Student: The target is a bacterial lactoylglutathione lyase-like lyase: MENPSTLLVVHNLIVSRYFYVDILGLNIVEEHEDSLKLKSGSHNVFMFQGTMEATNYEHGYNSNSSLVLTVSNLDEKINELKSKGVVFVHKSPNENRWGRYAAFKDPSGIVNELMEFSPNK

The starting nanobody is: QVQLQESGGGLVQAGGSLRLSCTYSGQTSGIFMMGWFRQAPGKERETVATIWLYGDITQYADAVKGRFTISRDNAKDTVYLEMNSLKPEDTAVYYCASFGRDSSGRYDANWGQGTQVTVSS

In silico complex, binder last:
């Protein structure tokens, strides 16, 4: 089992394309009427449009998995994305043993993260 | 180029209501999202609410959810922020912004000059 991918079921494929491509900067690999394949570095992200019920994401209720996007400077990226209208979950970044991170919402309510990994172990 | 004009700010007592308006004009065909942002003295600018022009998908910061409503009137090229149950911590300069693509297909963000909202206790 190698090279895991992420699959997202989104509320609106057109809106999610603007968010992940134009705001977040992921690259389009394939674009279809009912689906989208994006790439973040070597990681594939697949998207399908779901029903309103299937895309009713509530933070802390339905999902324990997040897409974690690695960034070189967390504070700069947070400021950039805030200036582009991205809604962050917390007032300030959090920290764990692997680094600093910030959670944000996509247009479907899916919570994802930016992470700056610590250079020291 | 997109031009933005905010109005509706002012002084209001806690528990009161205000409605902000943002009229947009110019090269508006590329806009995919609009939003309201705020900045209190000594704090960083934060997202308050966003509205996607495809499907009218809205997102809110947790601090304003249930109290503020973002809406759009396509006939008037205007986005509104209805603010109810106002608190002193809502005191800030409120900015309207538009996010889209310019005529060359490049990402384009435009900001209004801001309108002061002051909530007295």
């Amino acid at each position: 089992m190698e090279n895991p991918s992420t699959l997202l079921v989104v509320h609106n494929l057109i809106v999610s394309r603007y968010f992940y491509v134009d705001i977040l900067g992921l690259n389009i690999v394939e674009e279809h009427e009912d689906s989208l394949k994006l790439k973040s570095g070597s990681h594939n992200v697949f998207m399908f449009q779901g029903t309103m019920e299937a895309t009713n994401y509530e933070h802390g209720y339905n999902s324990n998995s997040s897409l974690v996007l690695t960034v070189s400077n967390l504070d700069e990226k947070i400021n950039e994305l805030k200036s582009k209208g991205v809604v962050f979950v917390h007032k300030s970044p959090n920290e764990n043993r692997w680094g600093r991170y910030a959670a944000f919402k996509d247009p479907s309510g899916i919570v994802n993260e930016l992470m700056e990994f610590s250079p020291n172990k | 180029q997109v031009q933005l004009q905010e109005s509706g700010g002012g002084l209001v007592q806690a528990g009161g209501s205000l409605r902000l308006s943002c009229t947009y004009s110019g090269q508006t065909s590329g806009i995919f999202m609009m939003g309201w942002f705020r900045q209190a003295p000594g704090k960083e600018r934060e997202t308050v609410a966003t509205i996607w022009l495809y499907g009218d998908i809205t997102q809110y910061a947790d601090a304003v959810k249930g109290r503020f409503t973002i809406s759009r009137d396509n006939a008037k090229d205007t986005v509104y922020l209805e603010m109810n149950s106002l608190k002193p911590e809502d005191t800030a300069v409120y900015y309207c912004a538009s996010f889209g693509r310019d005529s060359s297909g490049r990402y384009d963000a435009n900001w209004g000059q801001g309108t002061q909202v002051t909530v007295s206790s």

Tutor: Every structure and binding outcome here is a computational prediction, and none comes from an assay.

Student: Numbering sequentially along each chain, the first step is R101->Y in the binder's CDR3. What happens?

Tutor: R101 forms a salt bridge with target D22 and rests against Y18, close to the like-charged R17. The mutation underperforms badly in silico, leaving no reliable binding arrangement. Losing the salt bridge probably outweighs any relief from repulsion.

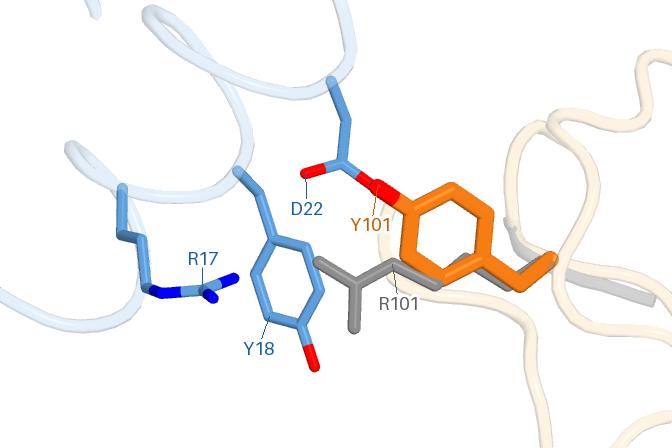
R101->Y overlaid on the earlier pose, with the old side chain gray, the new one orange and target R17, Y18 and D22 blue. The close-ups each come from a single predicted structure, whose polar contacts are dashed; the description keeps to bonds found in a majority of the models.

Student: What about F99->E, also in CDR3?

Tutor: F99 lies against target S83 and K84. Predicted affinity is about the same, so F99 stays. Glutamate still touches K84, though neither it nor binder W111 contacts S83, suggesting that S83 contributes little.

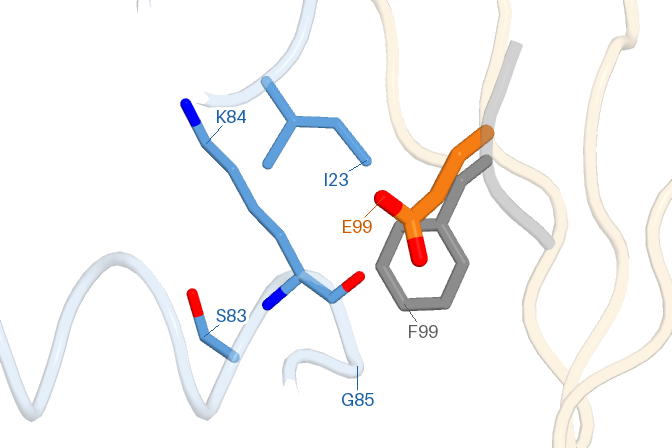
F99->E beside target I23, S83, K84 and G85.

Student: And Y54->A in CDR2?

Tutor: Y54 touches I14 and Y18 on a target helix. The variant ties in silico and is not kept. Alanine only grazes target N12, I14 and V15, so the large ring seems dispensable.

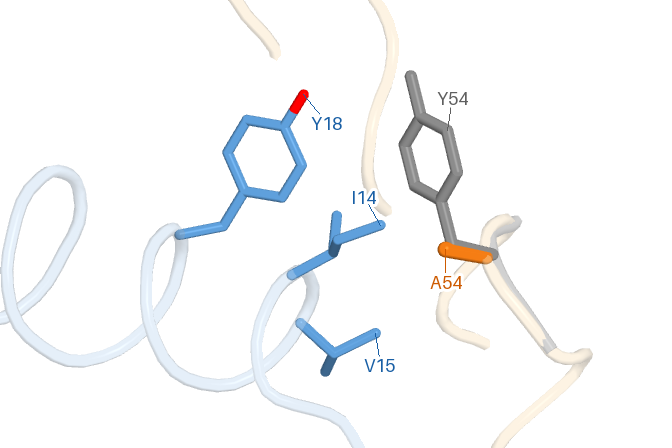
Y54->A with target I14, V15 and Y18.

Student: How does R101->M fare?

Tutor: It replaces the arginine that meets target D22 and Y18. Predicted affinity is far lower, and the binder cannot be placed with confidence. Methionine is long and flexible but uncharged, which again suggests that the charge matters.

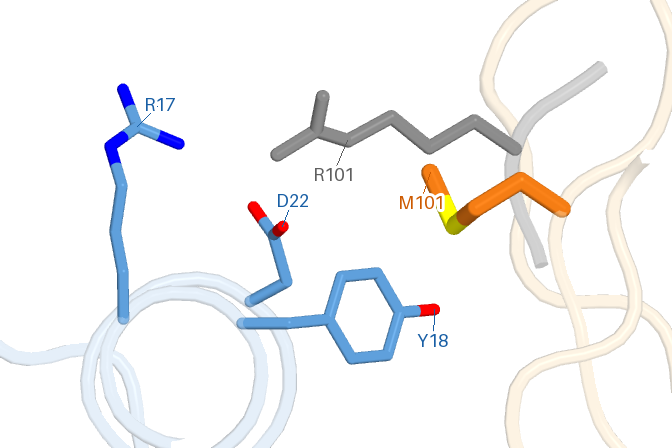
R101->M near target R17, Y18 and D22.

Student: What does A109->S do in CDR3?

Tutor: A109 has no lasting contact with the target. Predicted affinity is essentially unchanged, and alanine stays. Serine finds no steady partner either, which probably explains the tie.

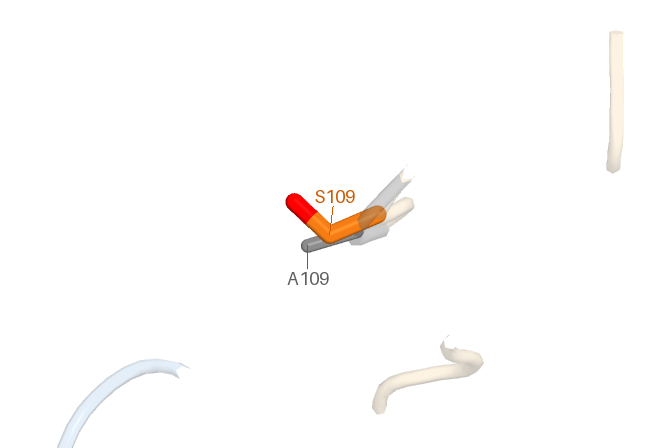
A109->S, with no target residue close enough to draw.

Student: And W52->F in CDR2?

Tutor: W52 covers a hydrophobic target patch of V15, Y18, F19, I23 and P107. The variant draws level in silico and is not adopted. Phenylalanine keeps V15, F19 and P107, while binder M33 picks up I23, so a smaller ring appears sufficient.

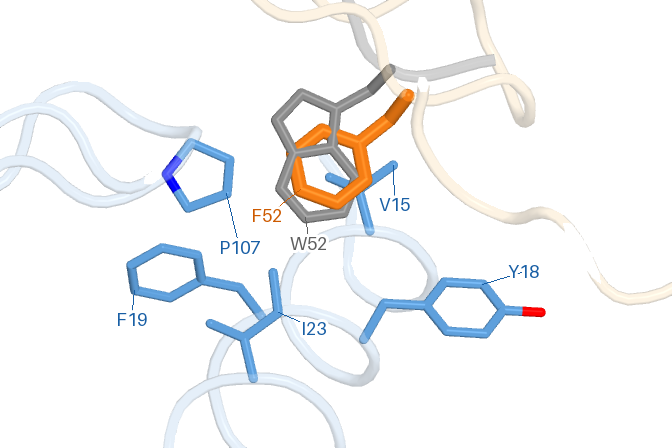
W52->F among target V15, Y18, F19, I23 and P107.

Student: What comes of Y107->F in CDR3?

Tutor: Y107 leans on target K84. The mutation outperforms the starting design in silico, making this the current lead. Phenylalanine keeps the same contact, so the contacts do not explain the gain. Perhaps the hydroxyl is costly to bury.

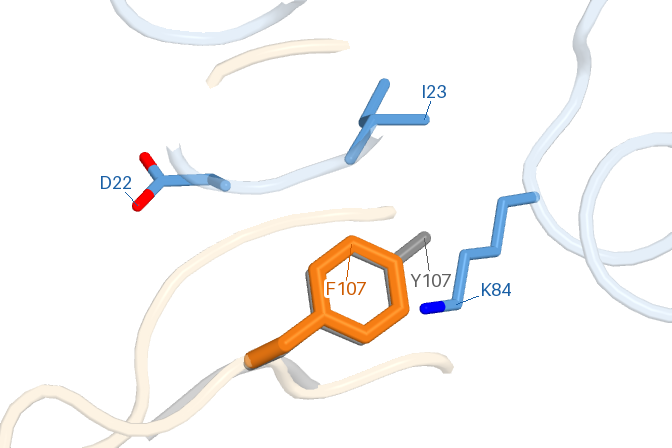
Y107->F beside target D22, I23 and K84.

Student: On that lead, what about Y54->D + R101->N + F107->H?

Tutor: Y54 touches target I14 and Y18, R101 pairs with target D22, and F107 meets target K84. Predicted affinity is much lower, with no dependable pose. The lost arginine is a plausible cause, but this step cannot separate the mutations.

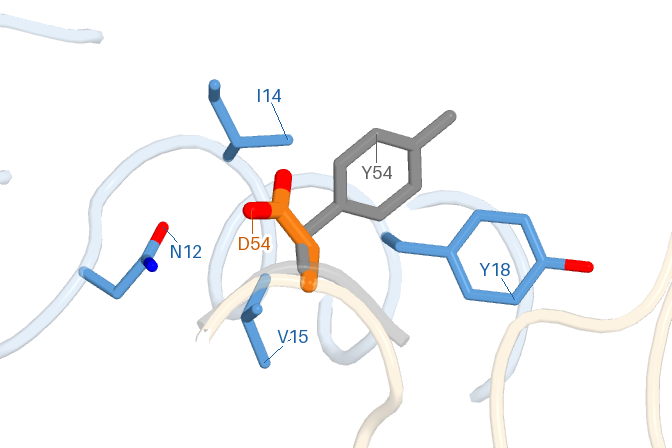
Y54->D with target N12, I14, V15 and Y18.

Student: How about T50->R in CDR2?

Tutor: T50 sits against G85 in a target loop. This underperforms the current lead in silico. Arginine hydrogen-bonds to the G85 backbone and reaches target V87, but binder T47 shifts from G85 to V87, and binder R101 leaves target Y18. Its bulk may unsettle the surrounding fit.

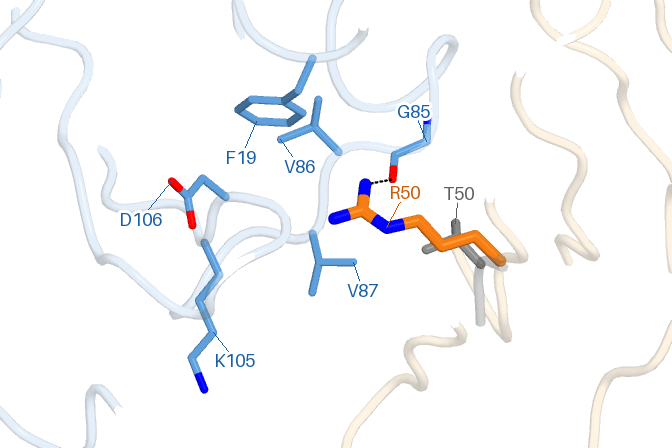
T50->R near target F19, G85, V86, V87, K105 and D106.

Student: And W52->M + Y54->I + F99->E?

Tutor: W52 covers the hydrophobic patch, Y54 meets target I14 and Y18, and F99 lies by target K84. The combination underperforms heavily in silico and yields no trustworthy pose. Since F99->E and Y54->A are each tolerated in the starting design, suspicion falls on losing the ring at 52, though nothing isolates it.

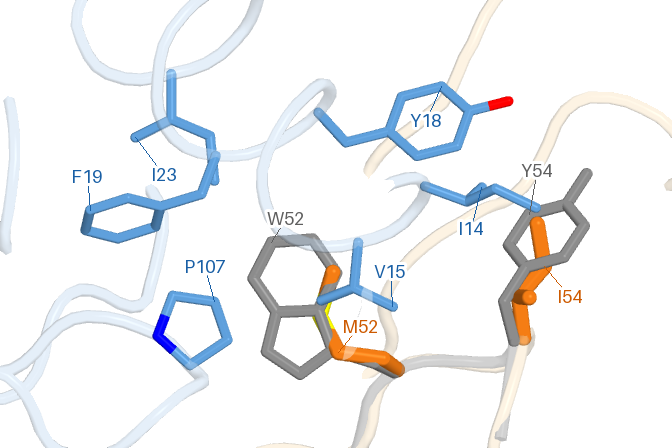
W52->M + Y54->I overlaid on the earlier pose, with target I14, V15, Y18, F19, I23 and P107.

Student: What happens with F107->I?

Tutor: F107 rests on target K84. Predicted affinity is far lower, and the binder's placement becomes uncertain. A flat ring may lie along lysine's hydrocarbon stem in a way that a shorter, branched side chain cannot.

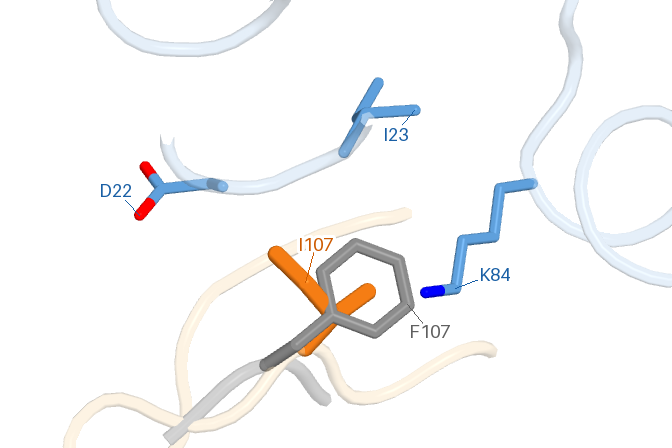
F107->I beside target D22, I23 and K84.

Student: And W52->Y?

Tutor: The tryptophan spans target V15, Y18, F19, I23 and P107. Predicted affinity is higher, so Y52 joins F107 in the current lead. Tyrosine keeps V15, Y18 and P107, binder M33 gains I23, and binder Y54 moves from Y18 to target N12 and V15. The neighbors may settle better, though the contacts do not clearly show why tyrosine helps where phenylalanine only ties.

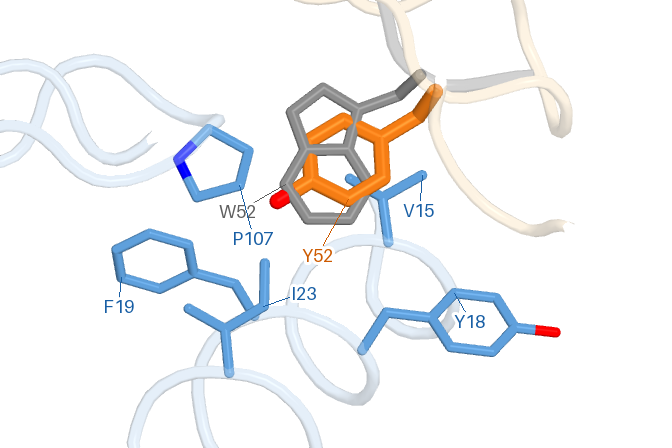
W52->Y among target V15, Y18, F19, I23 and P107.

Student: What does F32->S do in CDR1?

Tutor: F32 presses against target Y18, D22 and I23. The variant underperforms by a wide margin in silico. Serine keeps only Y18, and binder M33 also loses I23. A small polar group probably leaves this helix face poorly covered.

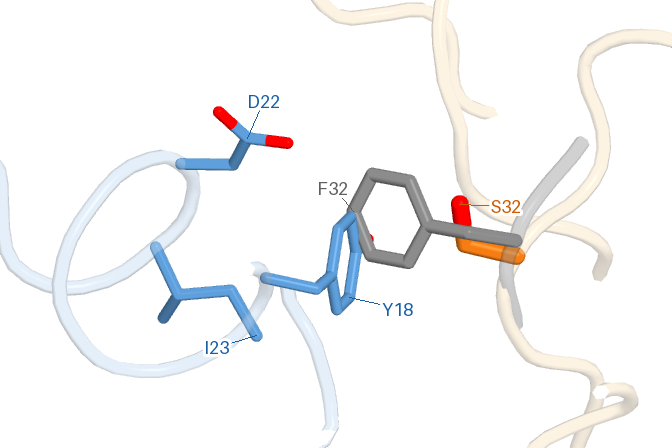
F32->S with target Y18, D22 and I23.

Student: How does R101->Y fare on the current lead?

Tutor: Here R101 pairs with target D22 and sits near R17. Predicted affinity is again much lower, with no convincing pose. The mutations at 52 and 107 apparently cannot make up for the missing salt bridge.

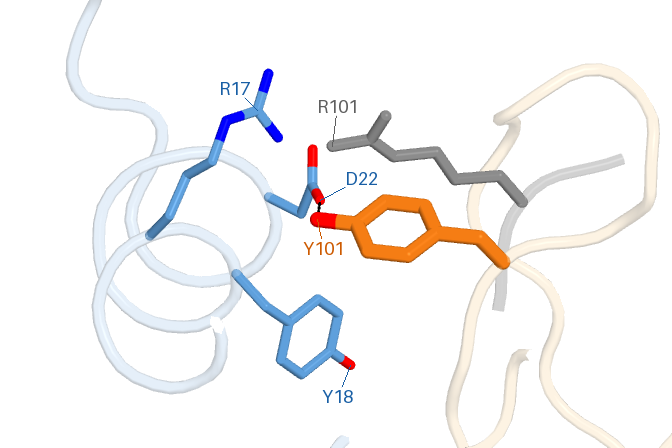
R101->Y near target R17, Y18 and D22.

Student: What about T50->N + Y54->P + I57->V, all in CDR2?

Tutor: T50 touches target G85, Y54 touches target N12, I14 and V15, and I57 also meets V15. Together they outperform the current lead in silico, and all are carried forward. N50 hydrogen-bonds to the G85 backbone, P54 contacts target I14 and Y18, and V57 reaches target H11, N12 and V15. Asparagine may supply that bond without arginine's bulk, and proline may stiffen the loop, but no single mutation can take the credit.

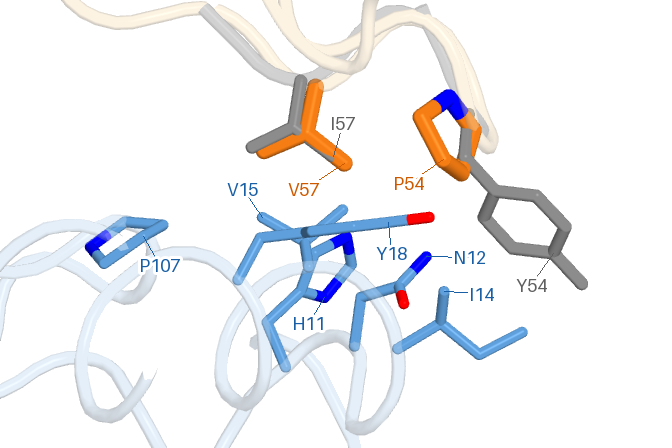
Y54->P + I57->V with target H11, N12, I14, V15, Y18 and P107.

Student: And M33->K in CDR1?

Tutor: M33 touches target I23. Predicted affinity hardly moves, so methionine stays. Lysine hydrogen-bonds to the backbone of target K84, and binder T47 to that of target K82. These polar gains may simply offset the lost hydrophobic contact.

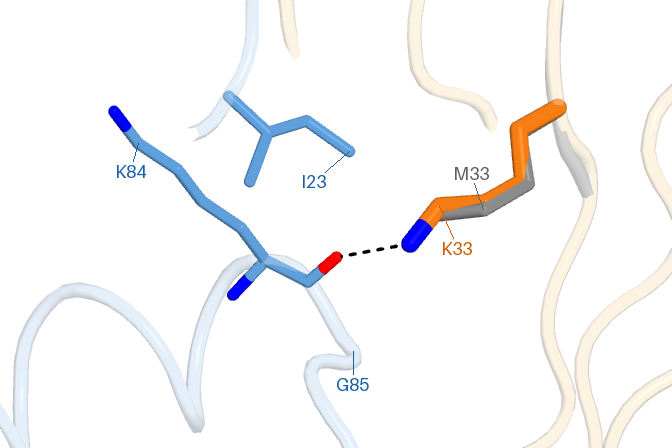
M33->K beside target I23, K84 and G85.

Student: What comes of F32->M + R101->H + F107->E?

Tutor: F32 covers target Y18, D22 and I23, R101 meets that same Y18 and D22, and F107 rests on target K84. The variant underperforms in silico and is dropped. M32 keeps only Y18, H101 touches Y18 and D22 without a salt bridge, and E107 forms one with K84. A pose can therefore survive without R101, but the new charge pair seemingly does not repay the combined losses.

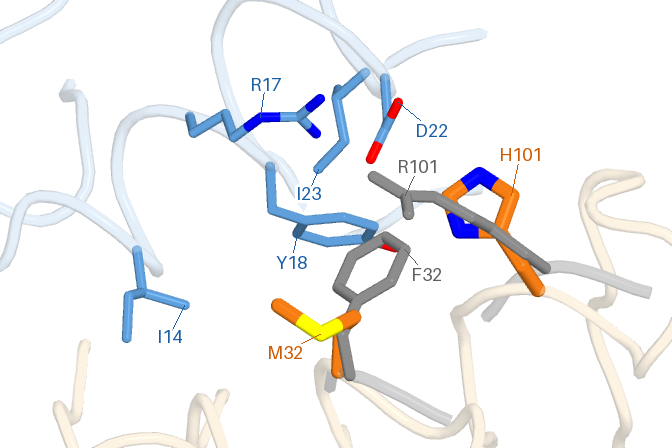
R101->H + F32->M with target I14, R17, Y18, D22 and I23.

Student: Which design is best overall?

Tutor: It carries T50->N + W52->Y + Y54->P + I57->V + Y107->F. It far outperforms the start in silico, although confidence in its predicted interface is only moderate. Its sequence is: QVQLQESGGGLVQAGGSLRLSCTYSGQTSGIFMMGWFRQAPGKERETVANIYLPGDVTQYADAVKGRFTISRDNAKDTVYLEMNSLKPEDTAVYYCASFGRDSSGRFDANWGQGTQVTVSS

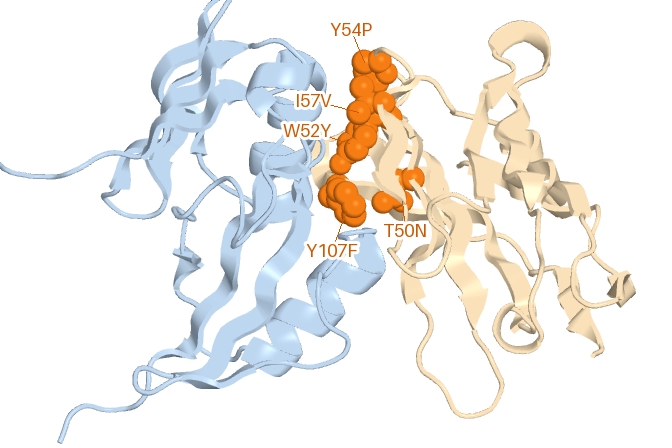
The whole final complex, with the target pale blue, the binder pale orange and the side chains that differ from the start as orange spheres.

Student: So what does this target want from a binder?

Tutor: The predictions favor arginine at binder position 101 to pair with target D22, along with aromatic rings at 32, 52 and 107. Phenylalanine at 32 covers target Y18, D22 and I23, tyrosine at 52 meets target V15 and P107, and phenylalanine at 107 lies on target K84. In CDR2 they also favor the compact N50, P54 and V57 as a set, bonding to the target's G85 backbone and fitting against its stretch from H11 to Y18.

Binder positions 33, 54, 99 and 109 each tolerate the single mutation tried there. The predictions argue against replacing R101, shrinking 32 to a small polar residue, putting isoleucine at 107 or crowding 50 with arginine. More tentatively, they also argue against giving up the ring at 52.